A binder at this site has to cover exposed hydrocarbon on helices, satisfy the backbone of a strand, and accommodate acidic side chains right beside the greasy surface. The target is a guanylate cyclase domain-containing protein from a Deltaproteobacteria bacterium, and the binder is a 63-residue miniprotein. Every structure here is a model, and every binding effect is computed from such models rather than measured.

Target sequence: MGSADRMDYTMMGDVVNLAARLEGVNKFYQTFTMIPQSTYELAKDDIDTRQLDVIRVVGKKEPISVYEVLERKNQTSSEKSGVVEKFLKALKLYEERNFADASKEFEKVLAIDPDDGPSLTYVKRCGVFLETPPEKDWDGVYTFTEKG

Starting binder: MKKYRAKDKASSNSEAIYFFLNKKGLDVYVEFKEDGNATIVNPGPPNLAFVGPLKKEDFEEIE

Structure prediction before any mutation:
Amino acid sequence: MGSADRMDYTMMGDVVNLAARLEGVNKFYQTFTMIPQSTYELAKDDIDTRQLDVIRVVGKKEPISVYEVLERKNQTSSEKSGVVEKFLKALKLYEERNFADASKEFEKVLAIDPDDGPSLTYVKRCGVFLETPPEKDWDGVYTFTEKG
Amino acid sequence: MKKYRAKDKASSNSEAIYFFLNKKGLDVYVEFKEDGNATIVNPGPPNLAFVGPLKKEDFEEIE
């Protein structure tokens, strides 16, 4: 009862803090739903998702992968699936630090769905990185500097 | 935070998360905000976090 209960209480505080940060991550990527990698691994056979980024949240040095929740597995519409596929193609160019080509490909996503929040965010970010490139030793992880 | 069980017949934009929770038989902690957003957490095992719009009526309160 004692030490196991205290460990559960400590783990509860950690996961609550993560969830609070993820609320701000939703606003940043203009998405409605957000799960971290650990939830994705539990749910990936049951739900469709879109990987959005690998990030660092305030107070945590370990990067986390974050995902948008779409529909039940295989029930995402063909229109939305097409948007996601084009988004992920653009994301791969971004991950290769080809921000000019990534921005063009995100714009193509927006031509299909002008309200695609993650693509809006990435066009803006690619623009910033074209003017002020990240350091050469940047690990590709987007680091948040404020609590959500 | 209070503990909840998701009902099978949710009707929100987060419908996939209700389906997943119900299928796995997971009771989770939820905080519902006034703006319609909520957080779901489970400290583990399994460790779980979700943020998104949720309706309190789609859950059964346990604690």
């Amino acid at each position: 009862m004692g030490s196991a209960d205290r460990m559960d209480y400590t783990m509860m505080g950690d996961v609550v803090n993560l969830a609070a940060r993820l609320e701000g991550v939703n606003k940043f990527y203009q998405t409605f739903t957000m799960i971290p990698q650990s939830t994705y691994e539990l749910a990936k056979d049951d739900i469709d998702t879109r990987q959005l980024d690998v990030i660092r949240v305030v107070g945590k040095k370990e990067p986390i992968s974050v995902y948008e929740v779409l529909e039940r597995k295989n029930q995402t519409s063909s229109e939305k699936s097409g948007v996601v596929e084009k988004f992920l193609k653009a994301l791969k160019l971004y991950e290769e630090r080809n921000f000019a080509d990534a921005s063009k490909e995100f714009e193509k996503v927006l031509a299909i769905d002008p309200d695609d929040g993650p693509s809006l965010t990435y066009v803006k970010r690619c623009g910033v990185f074209l003017e002020t490139p990240p350091e050469k030793d940047w690990d590709g992880v987007y680091t948040f500097t404020e609590k959500g | 935070m209070k503990k909840y069980r998701a009902k099978d017949k949710a009707s929100s934009n987060s419908e996939a998360i209700y389906f997943f929770l119900n299928k796995k038989g997971l009771d989770v902690y939820v905080e519902f905000k006034e703006d319609g957003n909520a957080t779901i957490v489970n400290p583990g095992p399994p460790n779980l976090a979700f943020v998104g719009p949720l309706k309190k009526e789609d859950f059964e309160e346990i604690e």

In the starting design, the first baseline, the binder's fourth strand pairs with the backbone of target Met34 through Val51. Its helix sets Phe20 against target Leu42, Ala43 and Asp46, while Lys23 and Lys33 form salt bridges with target Asp46 and Glu23, respectively. Each mutant is built on the baseline, the best design so far, and its mutations are kept only if it improves on that design.

Following Lys23Ile + Pro46Val, the complex is predicted to be far less stable. On the helix, Ile23 still touches target Asp46 but cannot pair with its charge. In the loop, Val46 meets target Leu42 as proline does, so the lost salt bridge is the likelier cause.

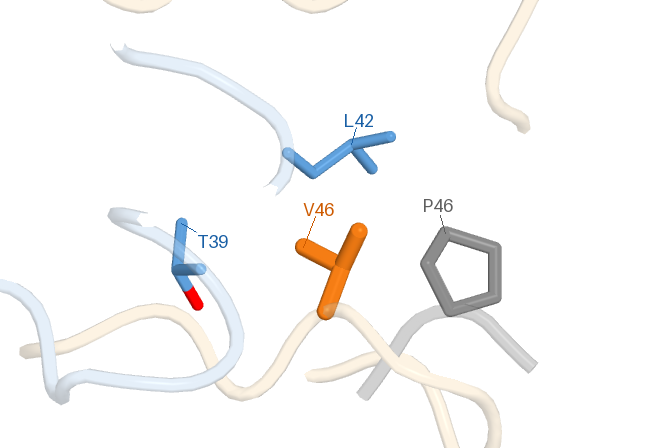
Pro46Val near target Thr39 and Leu42, with the old binder laid onto the new pose; the old side chain is gray, the new one orange and the target's residues blue. Only one of the repeated predictions is pictured each time, with dashes for its possible hydrogen bonds; some don't hold up in repeat predictions, and the text doesn't count them.

The computed verdict on Asn37Lys + Leu48Gln is a loss. Lys37, on the third strand, gives up a marginal contact with target Phe32. On the fourth, residue 48 shifts from target Thr39 to Leu42, where a polar amide may be a poor partner for hydrocarbon.

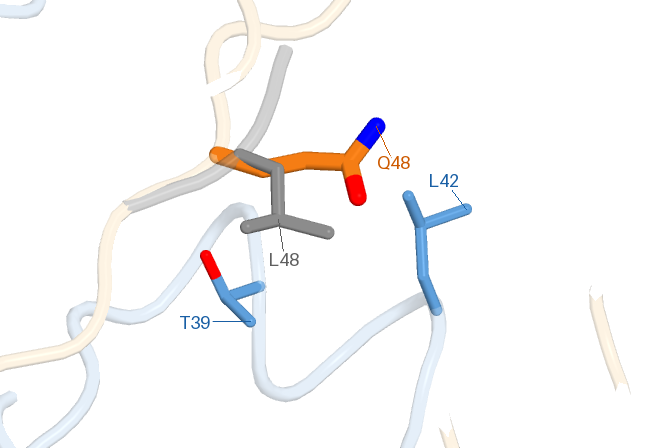
Leu48Gln beside target Thr39 and Leu42.

The Lys33Arg + Thr39Ile mutant is predicted to be a better binder than the baseline. Arg33 preserves the second strand's salt bridge to target Glu23. On the third strand, Ile39 keeps the contact with target Ala19 and also reaches target Glu23. Trading a hydroxyl for more hydrocarbon plausibly improves the fit, though neither mutation is tested alone. Both enter the baseline.

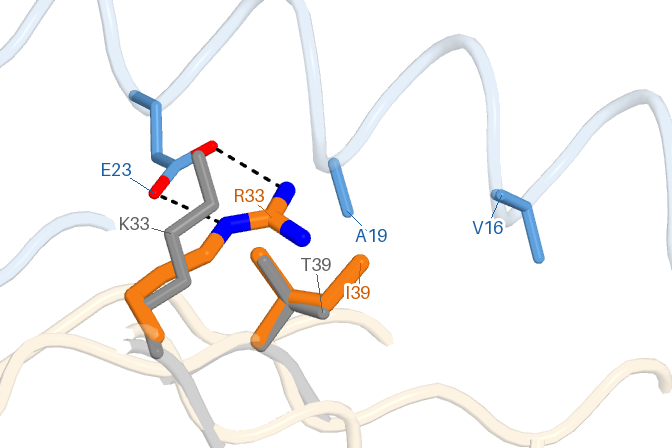
Lys33Arg + Thr39Ile with target Val16, Ala19 and Glu23.

The sequence containing Phe20Asp + Asn42Gln is expected to bind much more loosely. The helix loses its aromatic cover over target Leu42 and Ala43, and Asp20 brings a negative charge close to target Asp46. Lost packing and repulsion probably matter more than the faint contact with target Val15 that disappears at binder position 42.

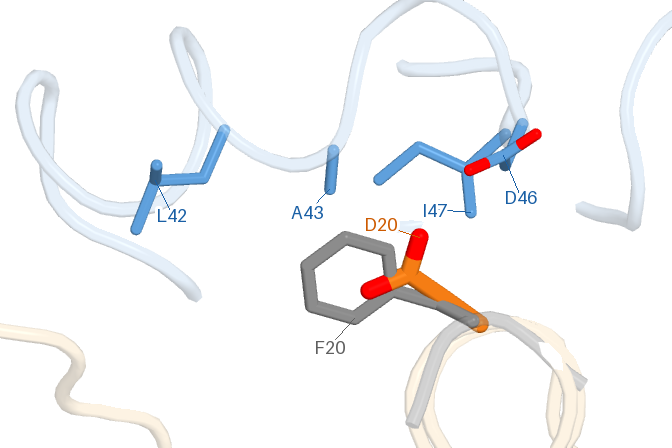
Phe20Asp among target Leu42, Ala43, Asp46 and Ile47.

After Phe19Tyr + Leu26Gln, the modelled complex is much less stable. Tyr19 on the helix lies against target Asp46 and Arg72 just as phenylalanine does, and loop position 26 has no lasting contact in either form. Ile39 slips off target Glu23, but the contacts do not explain so large a drop.

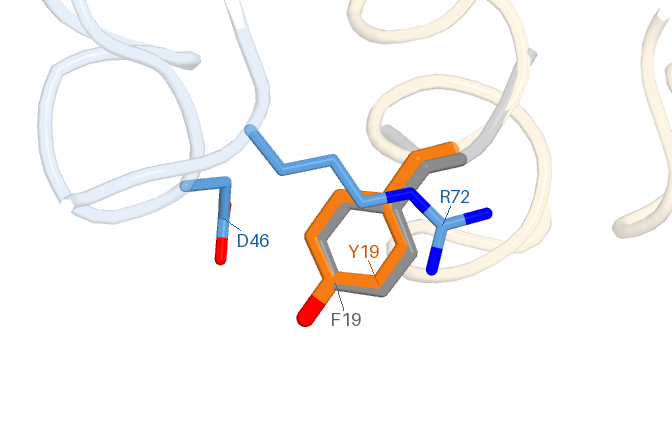
Phe19Tyr with target Asp46 and Arg72.

For Leu26Lys + Arg33Tyr, the predicted verdict is a large loss. Position 26 again stays off the target. Tyr33 rests against target Glu23 but lacks the positive charge for a salt bridge. That is a plausible cost, although replacing Leu26 could also disturb the binder itself.

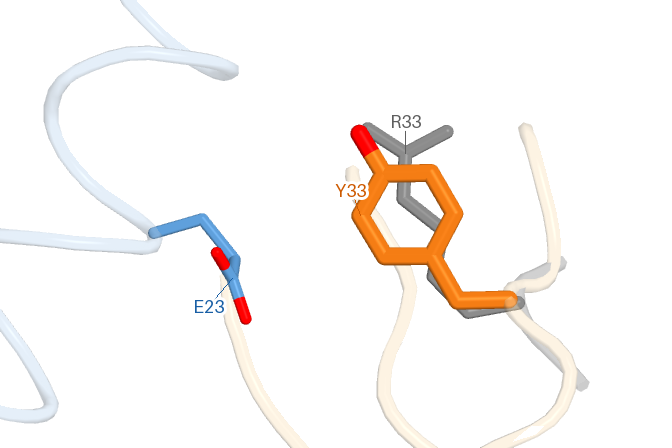
Arg33Tyr beside target Glu23.

The Ala49Tyr + Gly52Gln mutant is modelled as a worse binder than the baseline. Both fourth-strand positions gain contacts: Tyr49 extends beyond target Pro36 to target Val15, Leu18, Ala19 and Leu22, and Gln52 hydrogen-bonds to target Thr33. However, Ile39 loses its hold on target Ala19 and Glu23, suggesting that the added bulk displaces useful packing.

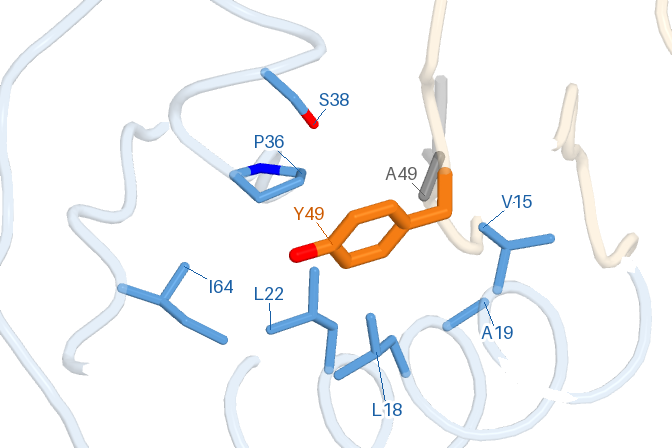
Ala49Tyr among target Val15, Leu18, Ala19, Leu22 and Pro36.

With Leu48Ala + Val51Asp, predicted binding is far looser. No reliable pose emerges, so the new contacts are unknown. In the baseline, Leu48 lies on target Thr39 and Val51 on target Ala19, Leu22 and Glu23. Removing hydrocarbon at both positions and placing an acid near that glutamate would be expected to hurt.

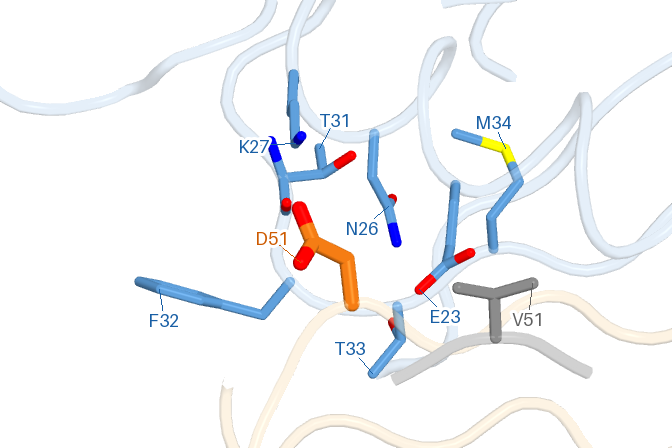
Val51Asp near target Glu23, Asn26 and Met34, with the mutant laid onto the earlier design's pose.

Following Ala10Pro + Ala49Val, the complex is predicted to be more stable. Val49 retains the contact with target Pro36 and the backbone hydrogen bond to target Thr39, and adds target Val15 and Ala19. This time Ile39 keeps its packing, so valine may fill the space without crowding it. Nearby, Asn47 gains a hydrogen bond to target Ser38, while Glu15 leaves target Glu71 and Arg72. Pro10 has no steady contact but might stiffen its loop. Both mutations join the baseline.

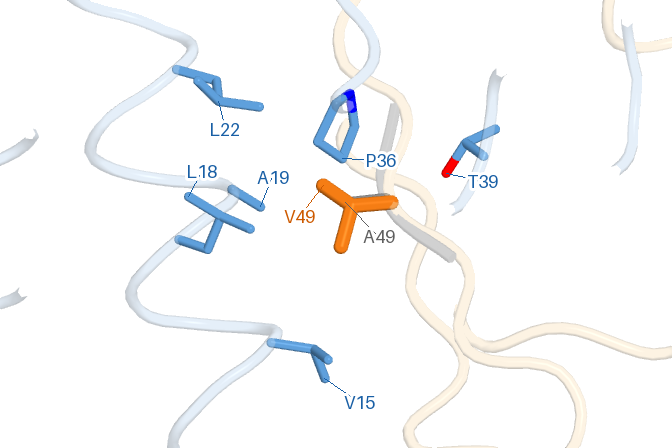
Ala49Val among target Val15, Ala19, Pro36 and Thr39.

The computed verdict for Gly44Ser + Pro53Arg is a loss. Ser44, in a loop, only grazes target Asp8. Arg53 keeps the fourth strand against target Phe32 and adds a backbone hydrogen bond to it, while Asn47 loses its bond to target Ser38. The new bond may not repay giving up proline's rigidity or glycine's freedom.

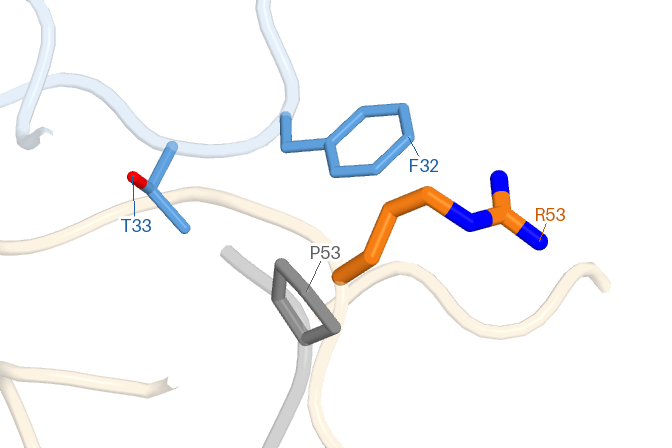
Pro53Arg beside target Phe32 and Thr33.

The Asn13Ile + Pro53Arg mutant is a weaker predicted binder than the baseline. Loop residue 13 now reaches target Phe32, and Arg53 again bonds to that residue's backbone. Against these gains, Phe50 leaves target Thr33 and Val69, and Asn47 releases target Ser38. A second loss with Arg53 hints that proline suits this position better.

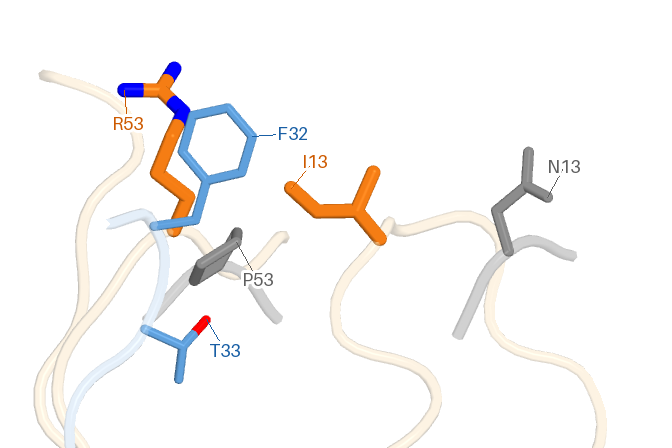
Asn13Ile + Pro53Arg with target Phe32 and Thr33.

The sequence carrying Asn13Ile + Ile17Val is computed to bind far more loosely. Here Ile13 finds no lasting contact, and Val17 on the helix merely brushes target Thr33 and Val69. Phe50 loses those same residues, which may reflect altered packing between the binder's helix and sheet.

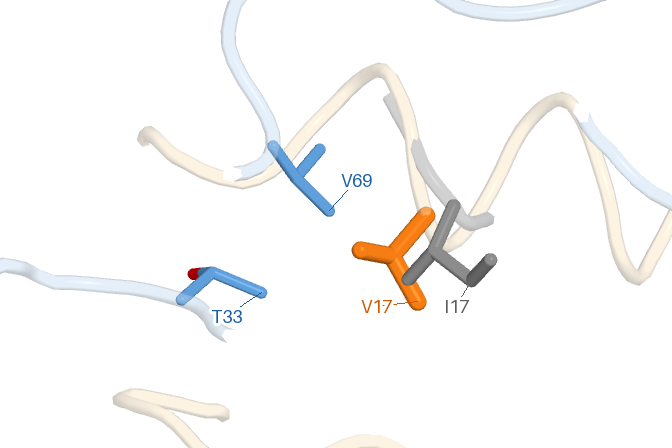
Ile17Val near target Thr33 and Val69.

After Glu15Arg + Phe50Ile, the modelled complex is about equally stable, and the baseline stands. Loop position 15 remains peripheral. Ile50 keeps target Ile35 but exchanges target Thr33 and Val69 for target Thr39. The binder's Ile17 takes over the vacated surface, perhaps compensating for the missing ring.

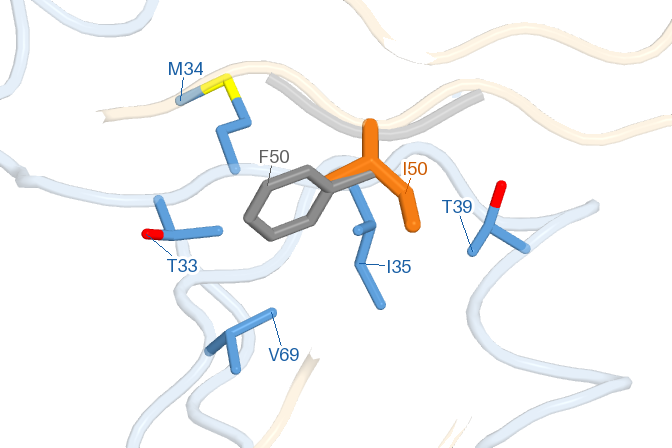
Phe50Ile among target Thr33, Ile35, Thr39 and Val69.

For Glu15Tyr + Lys24His, the predicted verdict is neutral, so neither is kept. Tyr15 makes no steady contact. On the helix, His24 turns a glancing approach to target Asp46 into a hydrogen bond, which may be worth little where water can compete for both partners.

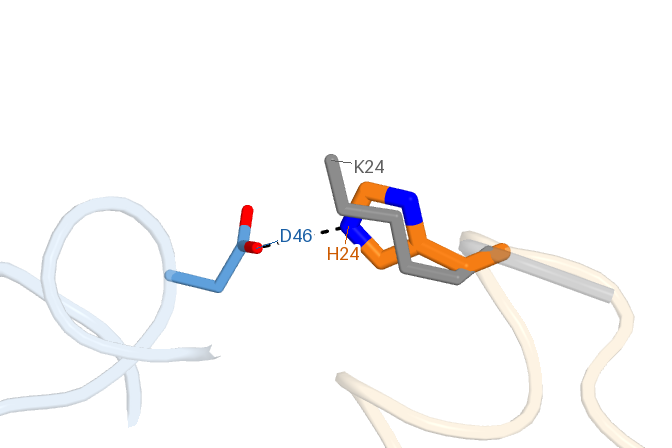
Lys24His beside target Asp46.

The Arg33Asn + Leu48Lys mutant is predicted to be a far worse binder than the baseline. Asn33 offers target Glu23 a hydrogen bond in place of the salt bridge. Lys48 still lies on target Leu42 but carries a charge onto a nonpolar patch, and Val49 loses target Val15. Either mutation could account for the drop.

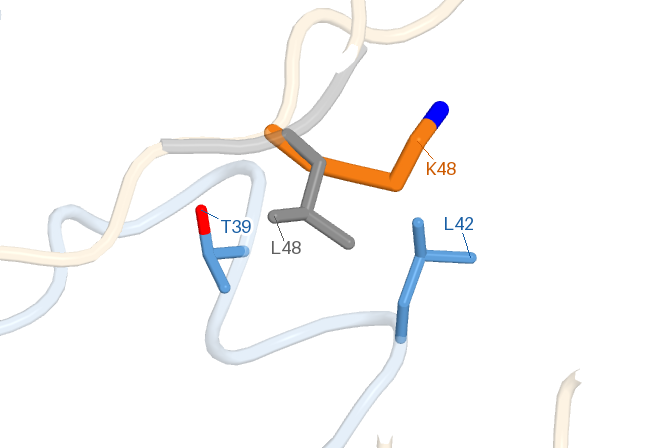
Leu48Lys with target Thr39 and Leu42.

The sequence containing Glu15Leu + Val51His is expected to bind much less tightly. His51 preserves the strand pairing with target Met34 and hydrogen-bonds to target Asn26, but abandons target Ala19 and Leu22. Leu15 is off the interface, at a position changed in both neutral mutants, so the loss of valine's hydrophobic packing is the stronger suspect.

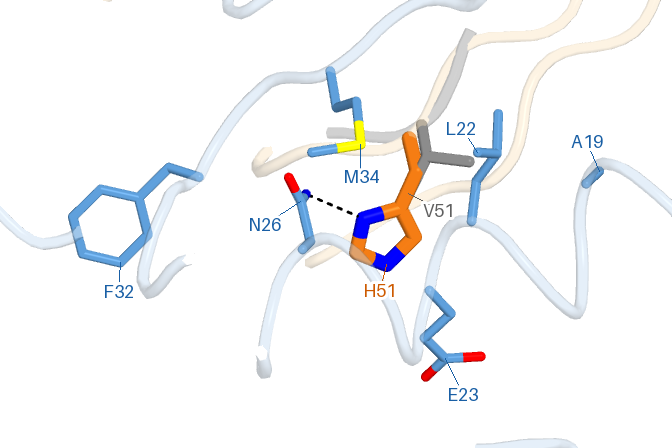
Val51His among target Ala19, Leu22, Glu23, Asn26 and Met34.

Following Glu15Pro + Gly52Val, predicted stability of the complex falls sharply. Val52 presses on target Thr33, which glycine only skims, while Phe50 loses that residue and Ala16 loses target Ile47. Pro15 hardly meets the target. Crowding along the strand and a constrained backbone just before the helix are both possible causes.

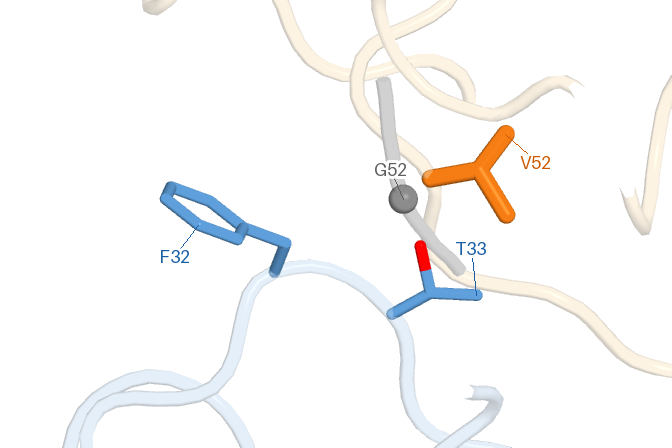
Gly52Val beside target Phe32 and Thr33.

The computed verdict on Phe19Thr + Leu48Ala is a large loss. Thr19 still touches target Arg72, with a much smaller side chain, and Ala48 scarcely reaches target Leu42. Val49 also loses target Val15, and Phe50 loses target Val69, so trimming these side chains appears to loosen the surrounding packing too.

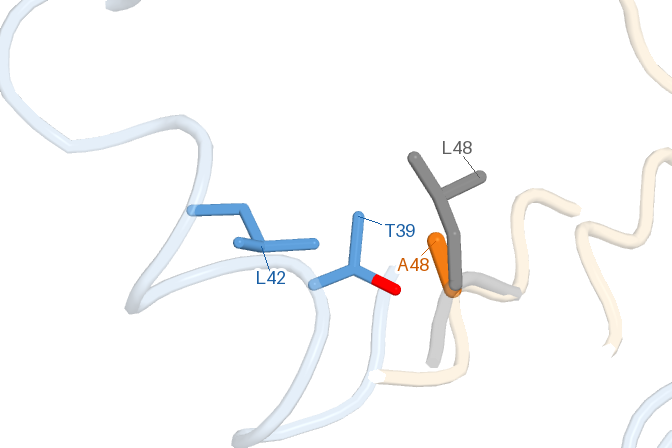
Leu48Ala near target Thr39 and Leu42.

The Val51Asp + Pro53Glu mutant is modelled as a much poorer binder than the baseline. Asp51 keeps the strand pairing and hydrogen-bonds to target Asn26, but leaves target Ala19 and sets an acid against target Leu22 and Glu23. Glu53 trades packing against target Phe32 for a backbone hydrogen bond. Again, new polar bonds seem unable to replace hydrophobic fit.

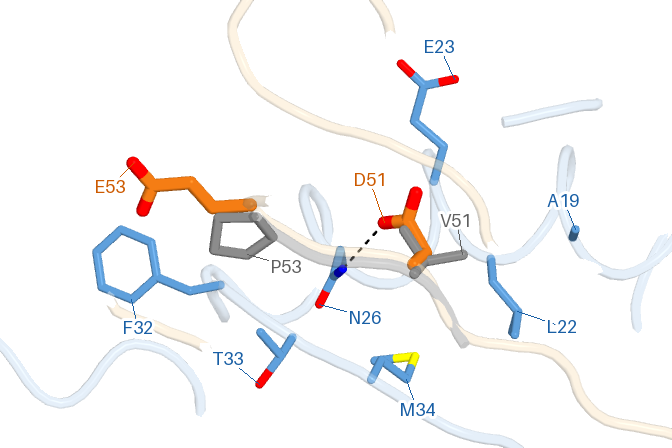
Val51Asp + Pro53Glu with target Ala19, Leu22, Glu23, Asn26 and Phe32.

The best design overall is the starting binder with Ala10Pro + Lys33Arg + Thr39Ile + Ala49Val. It is predicted to bind better than the start, and its interface is modelled with confidence.

Final binder: MKKYRAKDKPSSNSEAIYFFLNKKGLDVYVEFREDGNAIIVNPGPPNLVFVGPLKKEDFEEIE

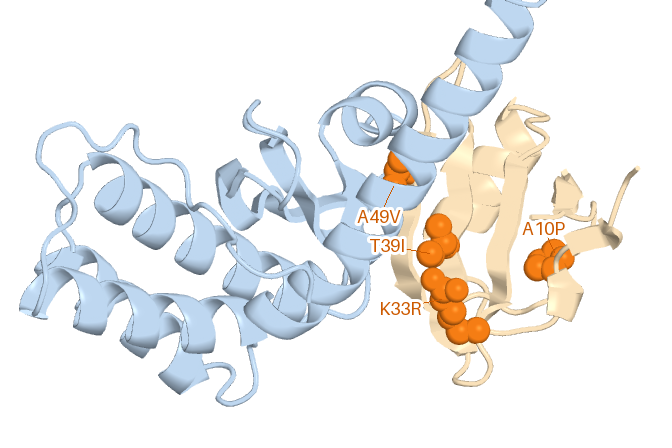
The whole final complex, with the target pale blue, the binder pale orange and the side chains that differ from the start as orange spheres.

The predictions favor a hydrophobic fourth strand paired with the backbone of target Met34. Along it, Leu48 covers target Leu42, Val49 fits among target Val15, Ala19 and Pro36, and Val51 sits on target Ala19, Leu22 and Glu23, with Ile39 adding cover from the third strand. Position 50 appears to accept phenylalanine or isoleucine, while Gly52 and Pro53 are best left in place. On the helix, the favored residues are Phe19 against target Arg72 and Phe20 over target Leu42 and Ala43. Positive side chains at binder positions 23 and 33 answer target Asp46 and Glu23.

Because the mutations come in pairs, each single-position preference is an inference. Taken together, the predictions argue against removing those salt bridges, placing acids beside the target's acids, making positions 20, 48 or 51 polar, and overfilling positions 49 and 52. They favor modest, branched hydrocarbon that adds packing while neighboring side chains keep theirs.